# A nanobody against a TilS substrate-binding domain

The target is a TilS substrate-binding domain-containing protein from Pseudomonadota.

Target sequence: LNWHRPWLAMPGAALREWLQLEGQSWVEDPSNTDERFTRNRIRARVLPALAQALPAFRETFARSAAHAAQAQEVLIEVATQDLLQVGVPPRIQALQLLSRARQALVLRHWLRQHHATTPSTAQLTELLDQVAACTTRGHRLDLKAGQGHVVREGLQLGWHAD

Starting nanobody, numbered sequentially like the target: QVQLQESGGGLVQAGGSLRVSCAASGRTSSIKLVAWFRQAPGKEREFLAAMDNLGATGYGDSVRGRFTISRDYAKNSVDLQLDGLRPEDTAVYYCAAIRRYGNFLKPEGYDYWGQGTQVTVSS

Modelled complex:
């Protein structure tokens, strides 16, 4: 049986994104006073079973998490460089010069750093499609993104909280 | 510790040019980004331009096209060329540096600051 190979094959970025989504889900339920019970249930039920099934789990997981952290540092560096180039708020034509992957990264970074919000994957995908569609000054853009809306303001994007 | 020192400020007539320089000393290898800000009396510090350690540059909207950030490798400085100056550009110009990427528009995100250099533009 090859129990410890699943973590060696997982890309570091995917693992870090999964961990961030799990942590975000736990934090984003402020009306639930038992959020620590949710963490306790995961800790009590999921982690022990995983450790039993994968004897090298702790070291394999730690190595994968370290690679994910290194990848995240590079992603933050790239996003910062791109945000410098496209401006704050981002200029639409400058965004359009970036690859779609870099557009996704820089827009998520902008919203997180400047507006304390994170779009869902579906919201970000729609935003990318609408930015690509902005080929004339008359094209309108108004999309839900996390806790607000991304809009077109002339030649650049803007953001309005809910 | 990193020490930042601005120079090159002064009095100039409207339409003129100045070059301000930011010299860094100390443990400069930890710096990820150097930025220029300015502060007019009674106003908040305003982001002008930034350059990261790989040469990427960015500009605030109020100065895009007029100001140019560059690195002088001989002096180990990050310079800001101020062209097309107007009376409303009158301010103290500050150099700042950051060790970790973050919100580079906000003064609170910067680890090191220079003393500032006065730029005065007469009409």
């Amino acid at each position: 049986l090859n129990w410890h190979r699943p973590w060696l094959a997982m890309p570091g970025a995917a693992l870090r994104e999964w961990l961030q989504l799990e942590g975000q889900s736990w934090v984003e339920d402020p009306s639930n006073t038992d959020e620590r019970f949710t963490r306790n249930r995961i800790r009590a039920r999921v982690l022990p079973a995983l450790a039993q099934a994968l004897p090298a789990f702790r070291e394999t997981f730690a190595r994968s998490a370290a690679h994910a952290a290194q990848a995240q540092e590079v992603l933050i560096e790239v996003a910062t460089q791109d945000l410098l180039q496209v401006g704050v708020p981002p200029r639409i034509q400058a965004l359009q010069l970036l690859s779609r992957a870099r557009q996704a990264l820089v827009l998520r970074h902008w919203l997180r750093q400047h507006h304390a919000t994170t779009p869902s994957t579906a919201q970000l995908t729609e935003l990318l499609d609408q930015v690509a569609a902005c080929t004339t000054r008359g094209h309108r853009l108004d999309l839900k993104a996390g806790q607000g809306h991304v809009v077109r303001e002339g030649l650049q994007l803007g953001w309005h909280a809910d | 510790q990193v020490q930042l020192q601005e120079s090159g400020g002064g009095l100039v007539q409207a339409g003129g040019s100045l070059r301000v320089s930011c010299a860094a000393s100390g443990r400069t290898s930890s710096i990820k980004l150097v930025a220029w800000f300015r502060q007019a009396p009674g106003k908040e510090r305003e982001f002008l331009a930034a350059m990261d350690n790989l040469g990427a540059t960015g500009y605030g909207d109020s100065v895009r096209g007029r100001f140019t950030i560059s690195r002088d490798y001989a002096k180990n400085s990050v310079d800001l060329q101020l062209d097309g100056l107007r009376p409303e550009d009158t301010a103290v110009y500050y150099c700042a540096a950051i060790r970790r990427y973050g919100n580079f528009l906000k003064p609170e995100g910067y680890d090191y600051w220079g003393q500032g250099t006065q730029v005065t533009v007469s009409s």

All structures and outcomes here are computed rather than measured, with each effect judged by comparing predicted interfaces.

## CDR2, CDR3 and the helix around target Leu84

In the binder's CDR3, Tyr101 packs against the target's Glu77 and Thr80, and Phe104 against its Thr80, Leu83, Leu84 and Val88. Tyr59, in CDR2, has no steady contact. Is this binder improved by Y59L/Y101I/F104R?

It appears not: predicted binding worsens, and the mutant has no reliable pose. Replacing two aromatic rings, one with a charge facing hydrophobic residues, is a plausible cause, though the three changes cannot be separated. The starting sequence remains the working design.

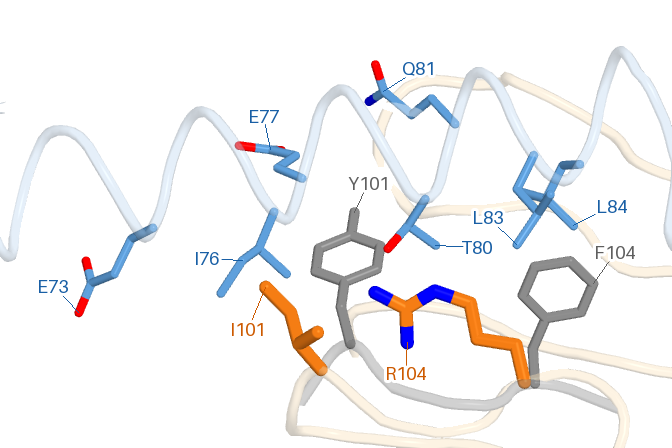
F104R and Y101I laid onto the earlier pose near target Glu77, Thr80, Leu83 and Leu84, with old side chains gray, new ones orange and target residues blue. Throughout, dashed lines are the polar contacts of just the one model drawn; only those that persist from model to model count as bonds in the text.

The binder's Thr57, in CDR2, only grazes the target's Leu84 and Gln85. Does T57Y raise, lower or preserve predicted binding?

It preserves it, and the working design stays. The tyrosine grazes the same residues, which suggests that extra bulk here finds little to pack against.

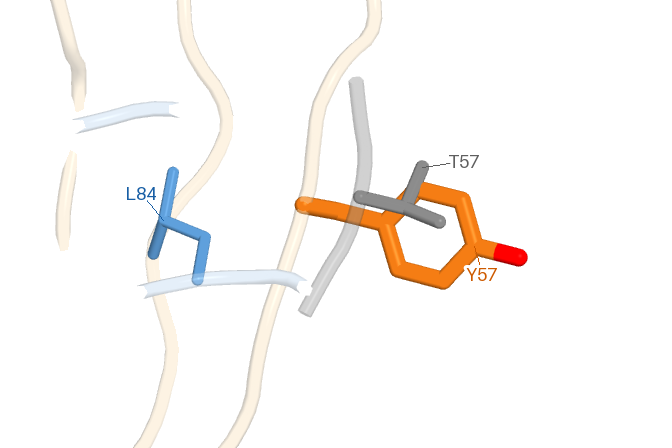
T57Y beside target Leu84.

On either side of that position, the binder's Ala56 packs on target Gln81, while its Gly58 brushes target Leu84. How would A56G/G58L affect the interaction?

It is predicted to weaken it, leaving no convincing pose, so neither change is kept. Glycine removes a packing methyl group and may loosen the loop, while leucine may fit poorly at 58. Either could be responsible.

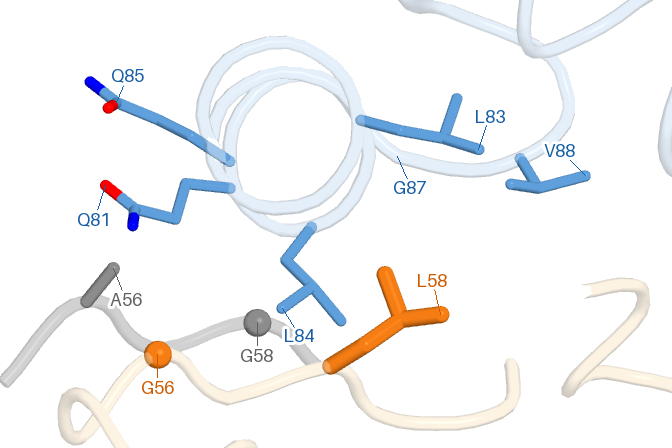
G58L and A56G near target Gln81, Leu84, Gly87 and Val88.

Besides Ala56 on target Gln81, the binder has Asn103 in CDR3, lightly touching target Gln113 and His114. Is the A56S/N103H mutant predicted to be better, worse or the same?

About the same, so it is not adopted. His103 packs on target Arg112 and Gln113, the backbone of binder Phe104 and Leu105 hydrogen-bonds to Gln113, and binder Tyr101 reaches target Ile76. Meanwhile, Ser56 only skims target Leu84, and binder Asp52 loses its hydrogen bond to Gln81. Gains in CDR3 may cancel losses in CDR2.

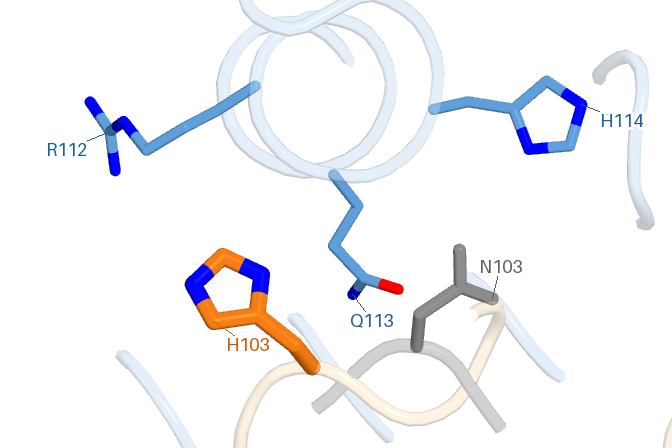
N103H with target Arg112, Gln113 and His114.

The binder's Gly58 and Phe104 both border target Leu84, the first faintly and the second as part of its packing on Thr80, Leu83 and Val88. Is G58L/F104K predicted to bind more strongly?

No, it appears to bind more weakly, with no dependable pose, and is dropped. Burying lysine's charge on a hydrophobic patch would be costly, although leucine at 58 may share the blame.

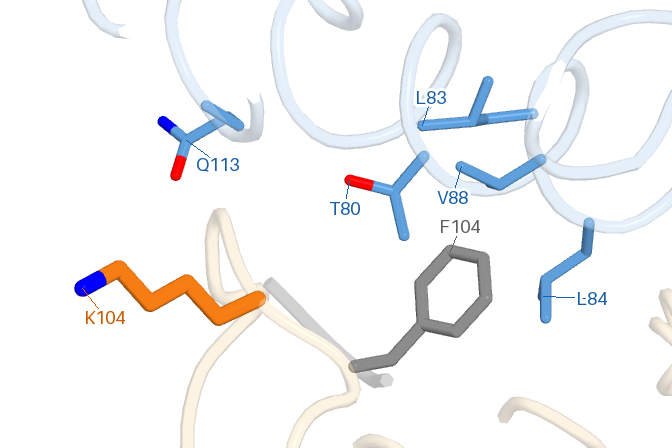
F104K laid onto the earlier pose near target Thr80, Leu83, Leu84 and Val88.

The binder's Asp52, in CDR2, hydrogen-bonds to target Gln81. Is D52G bad news for binding?

No, it is very good news: predicted binding rises sharply, and this mutant becomes the working design. Gly52 itself hardly meets Gln81 or Leu84, but binder Asn53 now hydrogen-bonds to target Glu77 and Gln81, and binder Ala50 packs on Leu84. Removing the aspartate probably lets the loop settle against the helix, and may also relieve repulsion from Glu77. One hydrogen bond can be worth less than the fit it prevents.

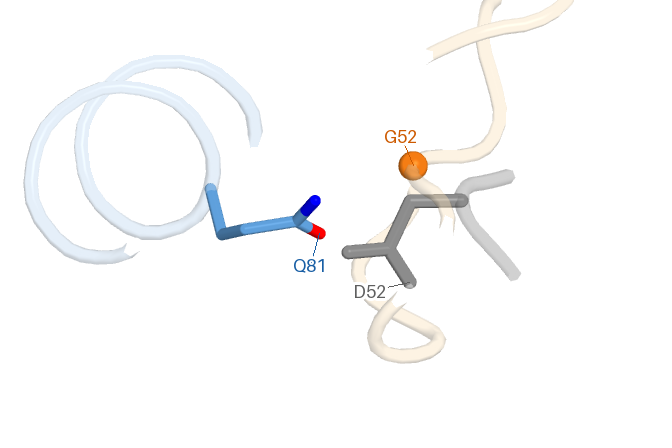
D52G next to target Gln81.

## CDR3 near target Gln113

The binder's Gly102 lies in glancing contact with the target's His109 and Gln113. Is the working design improved by G102L?

It appears not; predicted binding is essentially unchanged, and the working design stands. Leucine only brushes Gln113, so it seems to be tolerated without adding useful packing.

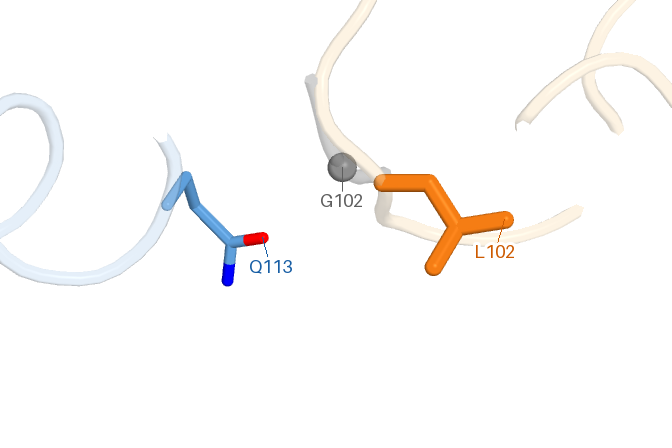
G102L beside target Gln113.

Further along CDR3, the binder's Gly109 has no steady target contact, while Gly102 still skims target His109 and Gln113. Does G102L/G109N raise, lower or preserve predicted binding?

It raises it, and both changes join the working design. Leu102 again just grazes Gln113, and Asn109 makes no lasting contact. Since G102L alone was neutral, the gain points to G109N, at least in this pairing. The contacts do not explain it, though replacing a flexible glycine might steady the loop.

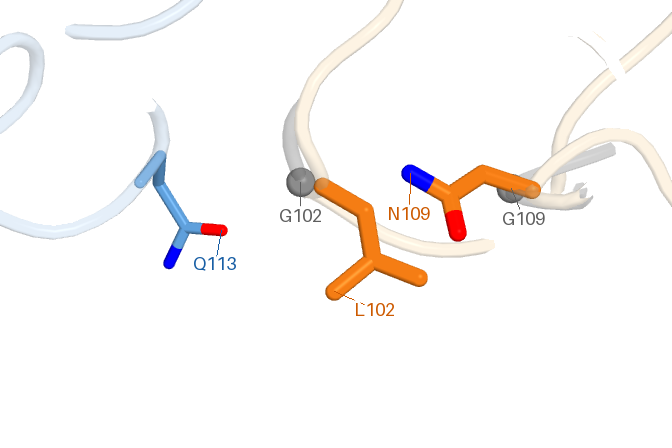
G102L and G109N, with target Gln113.

## Target Leu84 and its polar neighbors

The binder's Leu33, in CDR1, and Gly58 each touch target Leu84 only lightly, and its Pro107, in CDR3, has no steady contact. How would L33I/G58F/P107A affect the interaction?

The prediction is that it would change little, so the working design is retained. Yet Ile33 packs on target Thr80, and Phe58 covers target Leu84, Gly87 and Val88. Binder Ala56 takes up packing on Leu84 as Ala50 loses it, while Ala107 stays out of contact. More contacts do not necessarily make a better design.

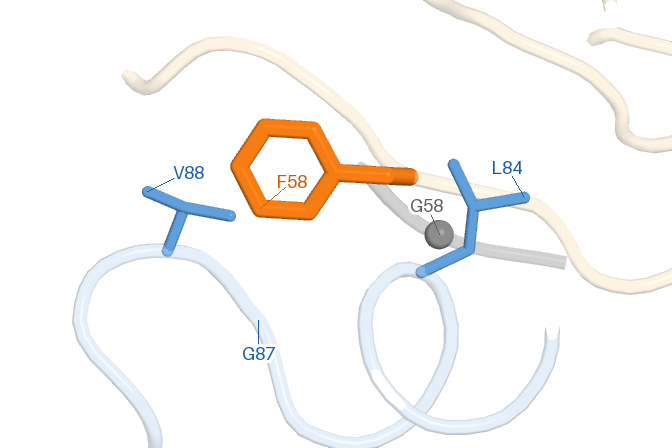
G58F against target Leu84, Gly87 and Val88.

In the working design, binder Asn53 hydrogen-bonds to target Glu77 and Gln81, and binder Leu54 packs on both. Binder Asn103 now packs on target His114 and hydrogen-bonds to it. Is N53K/L54Y/N103T predicted to be better, worse or the same?

Far worse, and it is discarded. Lys53 makes no steady contact despite the acidic Glu77 nearby, and Tyr54 merely grazes the helix. Thr103 still packs on His114 but hydrogen-bonds to the backbone of target Gln113 instead. The binder also loses Ala56's backbone hydrogen bond to Gln81 and Leu105's packing on His114. Disrupted CDR2 contacts are a likely cause, though no single change is isolated.

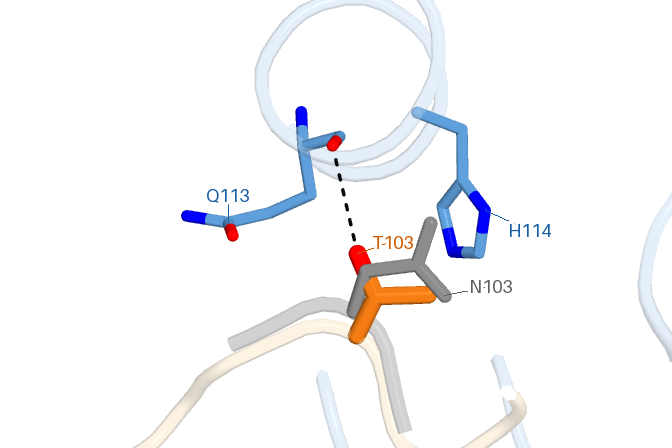
N103T with target Gln113 and His114.

Binder Gly58 still only brushes target Leu84, and neither Ile98 nor Pro107 in CDR3 holds a steady contact. Is G58F/I98A/P107A predicted to bind more strongly?

Yes, it appears to, and all three changes enter the working design. Phe58 again covers target Leu84, Gly87 and Val88, and Ala56 replaces Ala50 on Leu84, while Ala98 and Ala107 make no steady contact. Binder Asn53 loses its bond to Gln81, but the binder's framework Arg64 no longer sits close to the like-charged target Arg91.

The ring's packing may help, but G58F and P107A were also in the neutral mutant containing L33I. The difference presumably lies in adding I98A, keeping Leu33, or both.

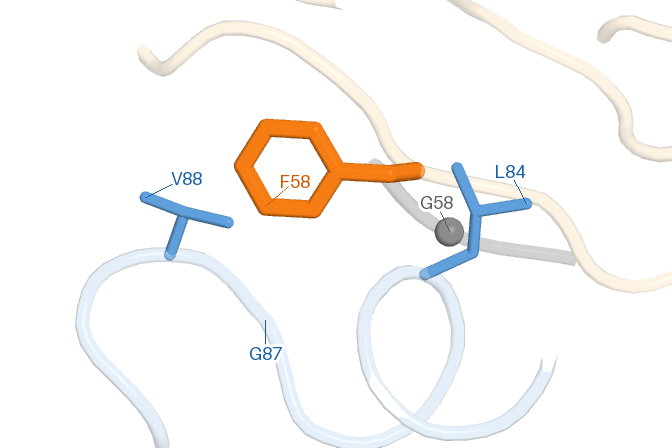
G58F with target Leu84, Gly87 and Val88.

## The patch around target Val88

Binder Phe58 now rests on target Leu84, Gly87 and Val88, and binder Phe104 on Leu83, Leu84 and Val88. Is F58L/F104L bad news for binding?

Yes, predicted binding suffers badly, no credible pose remains, and the mutant is set aside. Leucine is hydrophobic too, so the pair of flat rings probably supplies a shape and breadth that two leucines cannot.

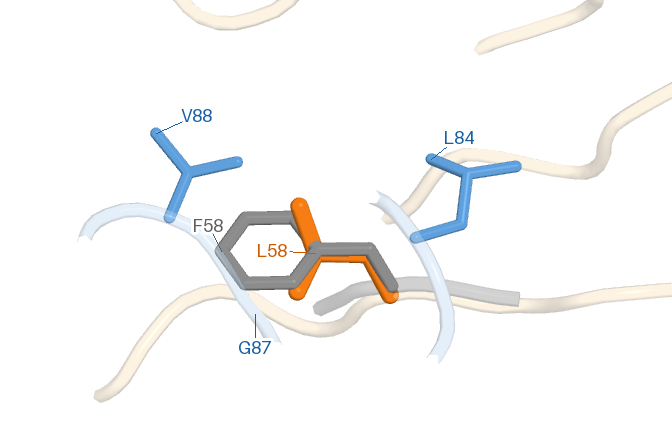
F58L near target Leu84, Gly87 and Val88.

Binder Phe104 spans target Leu83, Leu84 and Val88. Is the working design improved by F104V alone?

It appears not; predicted binding worsens greatly, and phenylalanine stays. Valine reaches only Leu84, and the neighboring binder Leu105 loses its packing on Val88. This single change shows that position 104 matters in its own right, probably because the ring both fills the patch and helps position its neighbor.

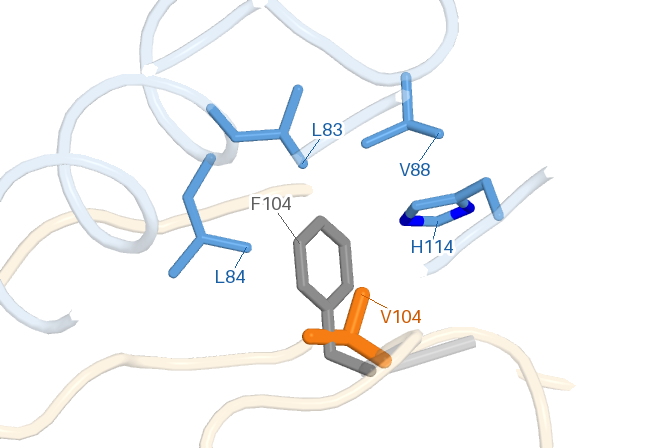
F104V with target Leu83, Leu84, Val88 and His114.

## Along the helix from target Ile76 to Leu84

Binder Leu54 packs on target Glu77 and Gln81, and its backbone hydrogen-bonds to Gln81. Binder Tyr101 lies across target Ile76, Glu77 and Thr80, hydrogen-bonding to Glu77. Does L54M/Y101K raise, lower or preserve predicted binding?

It lowers it steeply, with no reliable pose, and is not carried forward. Lysine could in principle pair with Glu77, but probably cannot replace the ring's packing. The more flexible methionine may also contribute.

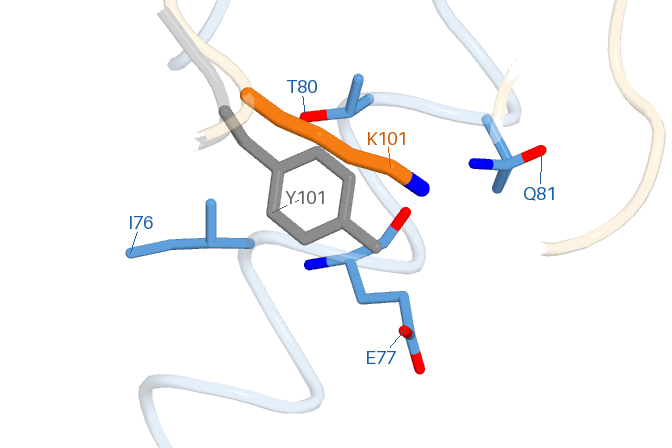
Y101K laid onto the earlier pose near target Ile76, Glu77, Thr80 and Gln81.

Binder Leu33 skims target Thr80 and Leu84, Leu54 rests on target Glu77 and Gln81, and Phe104 covers target Leu83, Leu84 and Val88. How would L33F/L54A/F104W affect the interaction?

It is predicted to weaken it greatly, and the working design is kept. With no trustworthy pose, the cause is uncertain: larger rings at 33 and 104 may crowd each other near Leu84, while alanine would give up packing at 54.

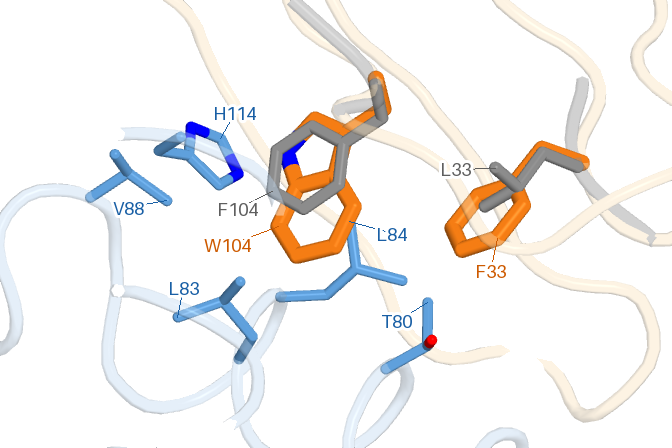
F104W and L33F laid onto the earlier pose near target Thr80, Leu83, Leu84 and Val88.

Within CDR2, binder Leu54 packs on target Glu77 and Gln81, and Phe58 on target Leu84, Gly87 and Val88. Is L54E/F58L predicted to be better, worse or the same?

Far worse, with no convincing pose, so it is rejected. Glutamate would put a negative charge beside Glu77, and leucine would cover less than the ring. Every mutant with leucine at 58 fares poorly, but each also carries another suspect change.

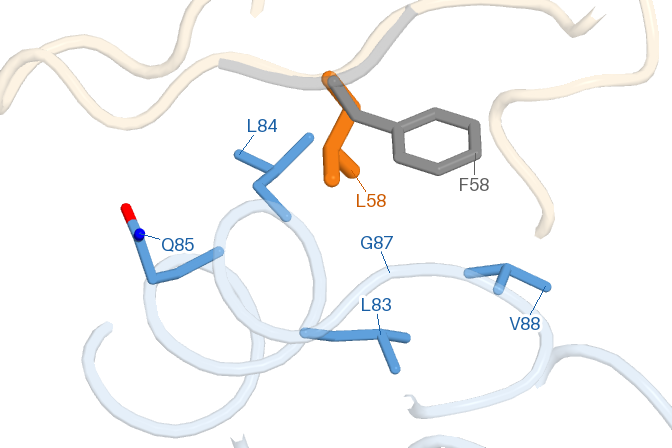
F58L near target Leu83, Leu84, Gly87 and Val88.

## What this target wants

The best design overall carries D52G/G58F/I98A/G102L/P107A/G109N. It has a confidently modelled interface and is predicted to bind far better than the start.

Final sequence: QVQLQESGGGLVQAGGSLRVSCAASGRTSSIKLVAWFRQAPGKEREFLAAMGNLGATFYGDSVRGRFTISRDYAKNSVDLQLDGLRPEDTAVYYCAAARRYLNFLKAENYDYWGQGTQVTVSS

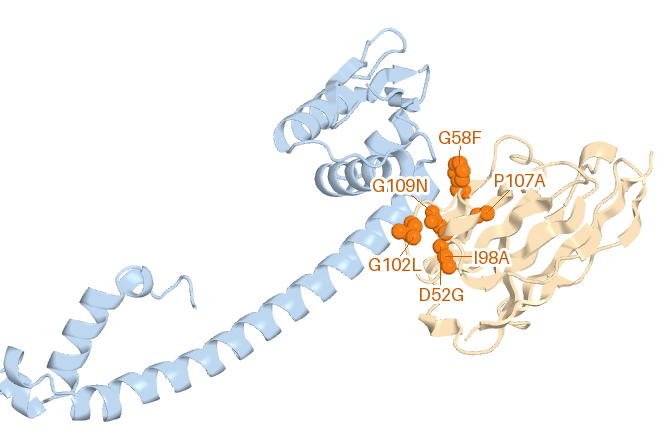
The whole final complex, with the target pale blue, the binder pale orange and the side chains that differ from the start as orange spheres.

The predictions favor hydrophobic coverage of the target's Leu83, Leu84, Gly87 and Val88. Phenylalanine at binder position 104 has the clearest support, joined by a second phenylalanine at 58 and by Leu105, which bridges target Val88 and His114.

Along the helix, they favor an aromatic hydrogen bonder, binder Tyr101, over target Ile76, Glu77 and Thr80. They also favor a close-fitting CDR2, with glycine at 52, Asn53 bonding to Glu77, and Leu54 and Ala56 packing on Gln81 and bonding to it through their backbones. At the edges, binder Lys32 forms a salt bridge with target Glu73, and binder Asn103 hydrogen-bonds to His114. Positions without steady contacts, such as the binder's 109 and perhaps 98, appear to matter too.

The predictions argue against aspartate at binder position 52 and against shrinking Phe104. Less conclusively, because these were tried only in combinations, they disfavor a charge or tryptophan at 104, leucine at 58, and replacing Leu54 or Tyr101.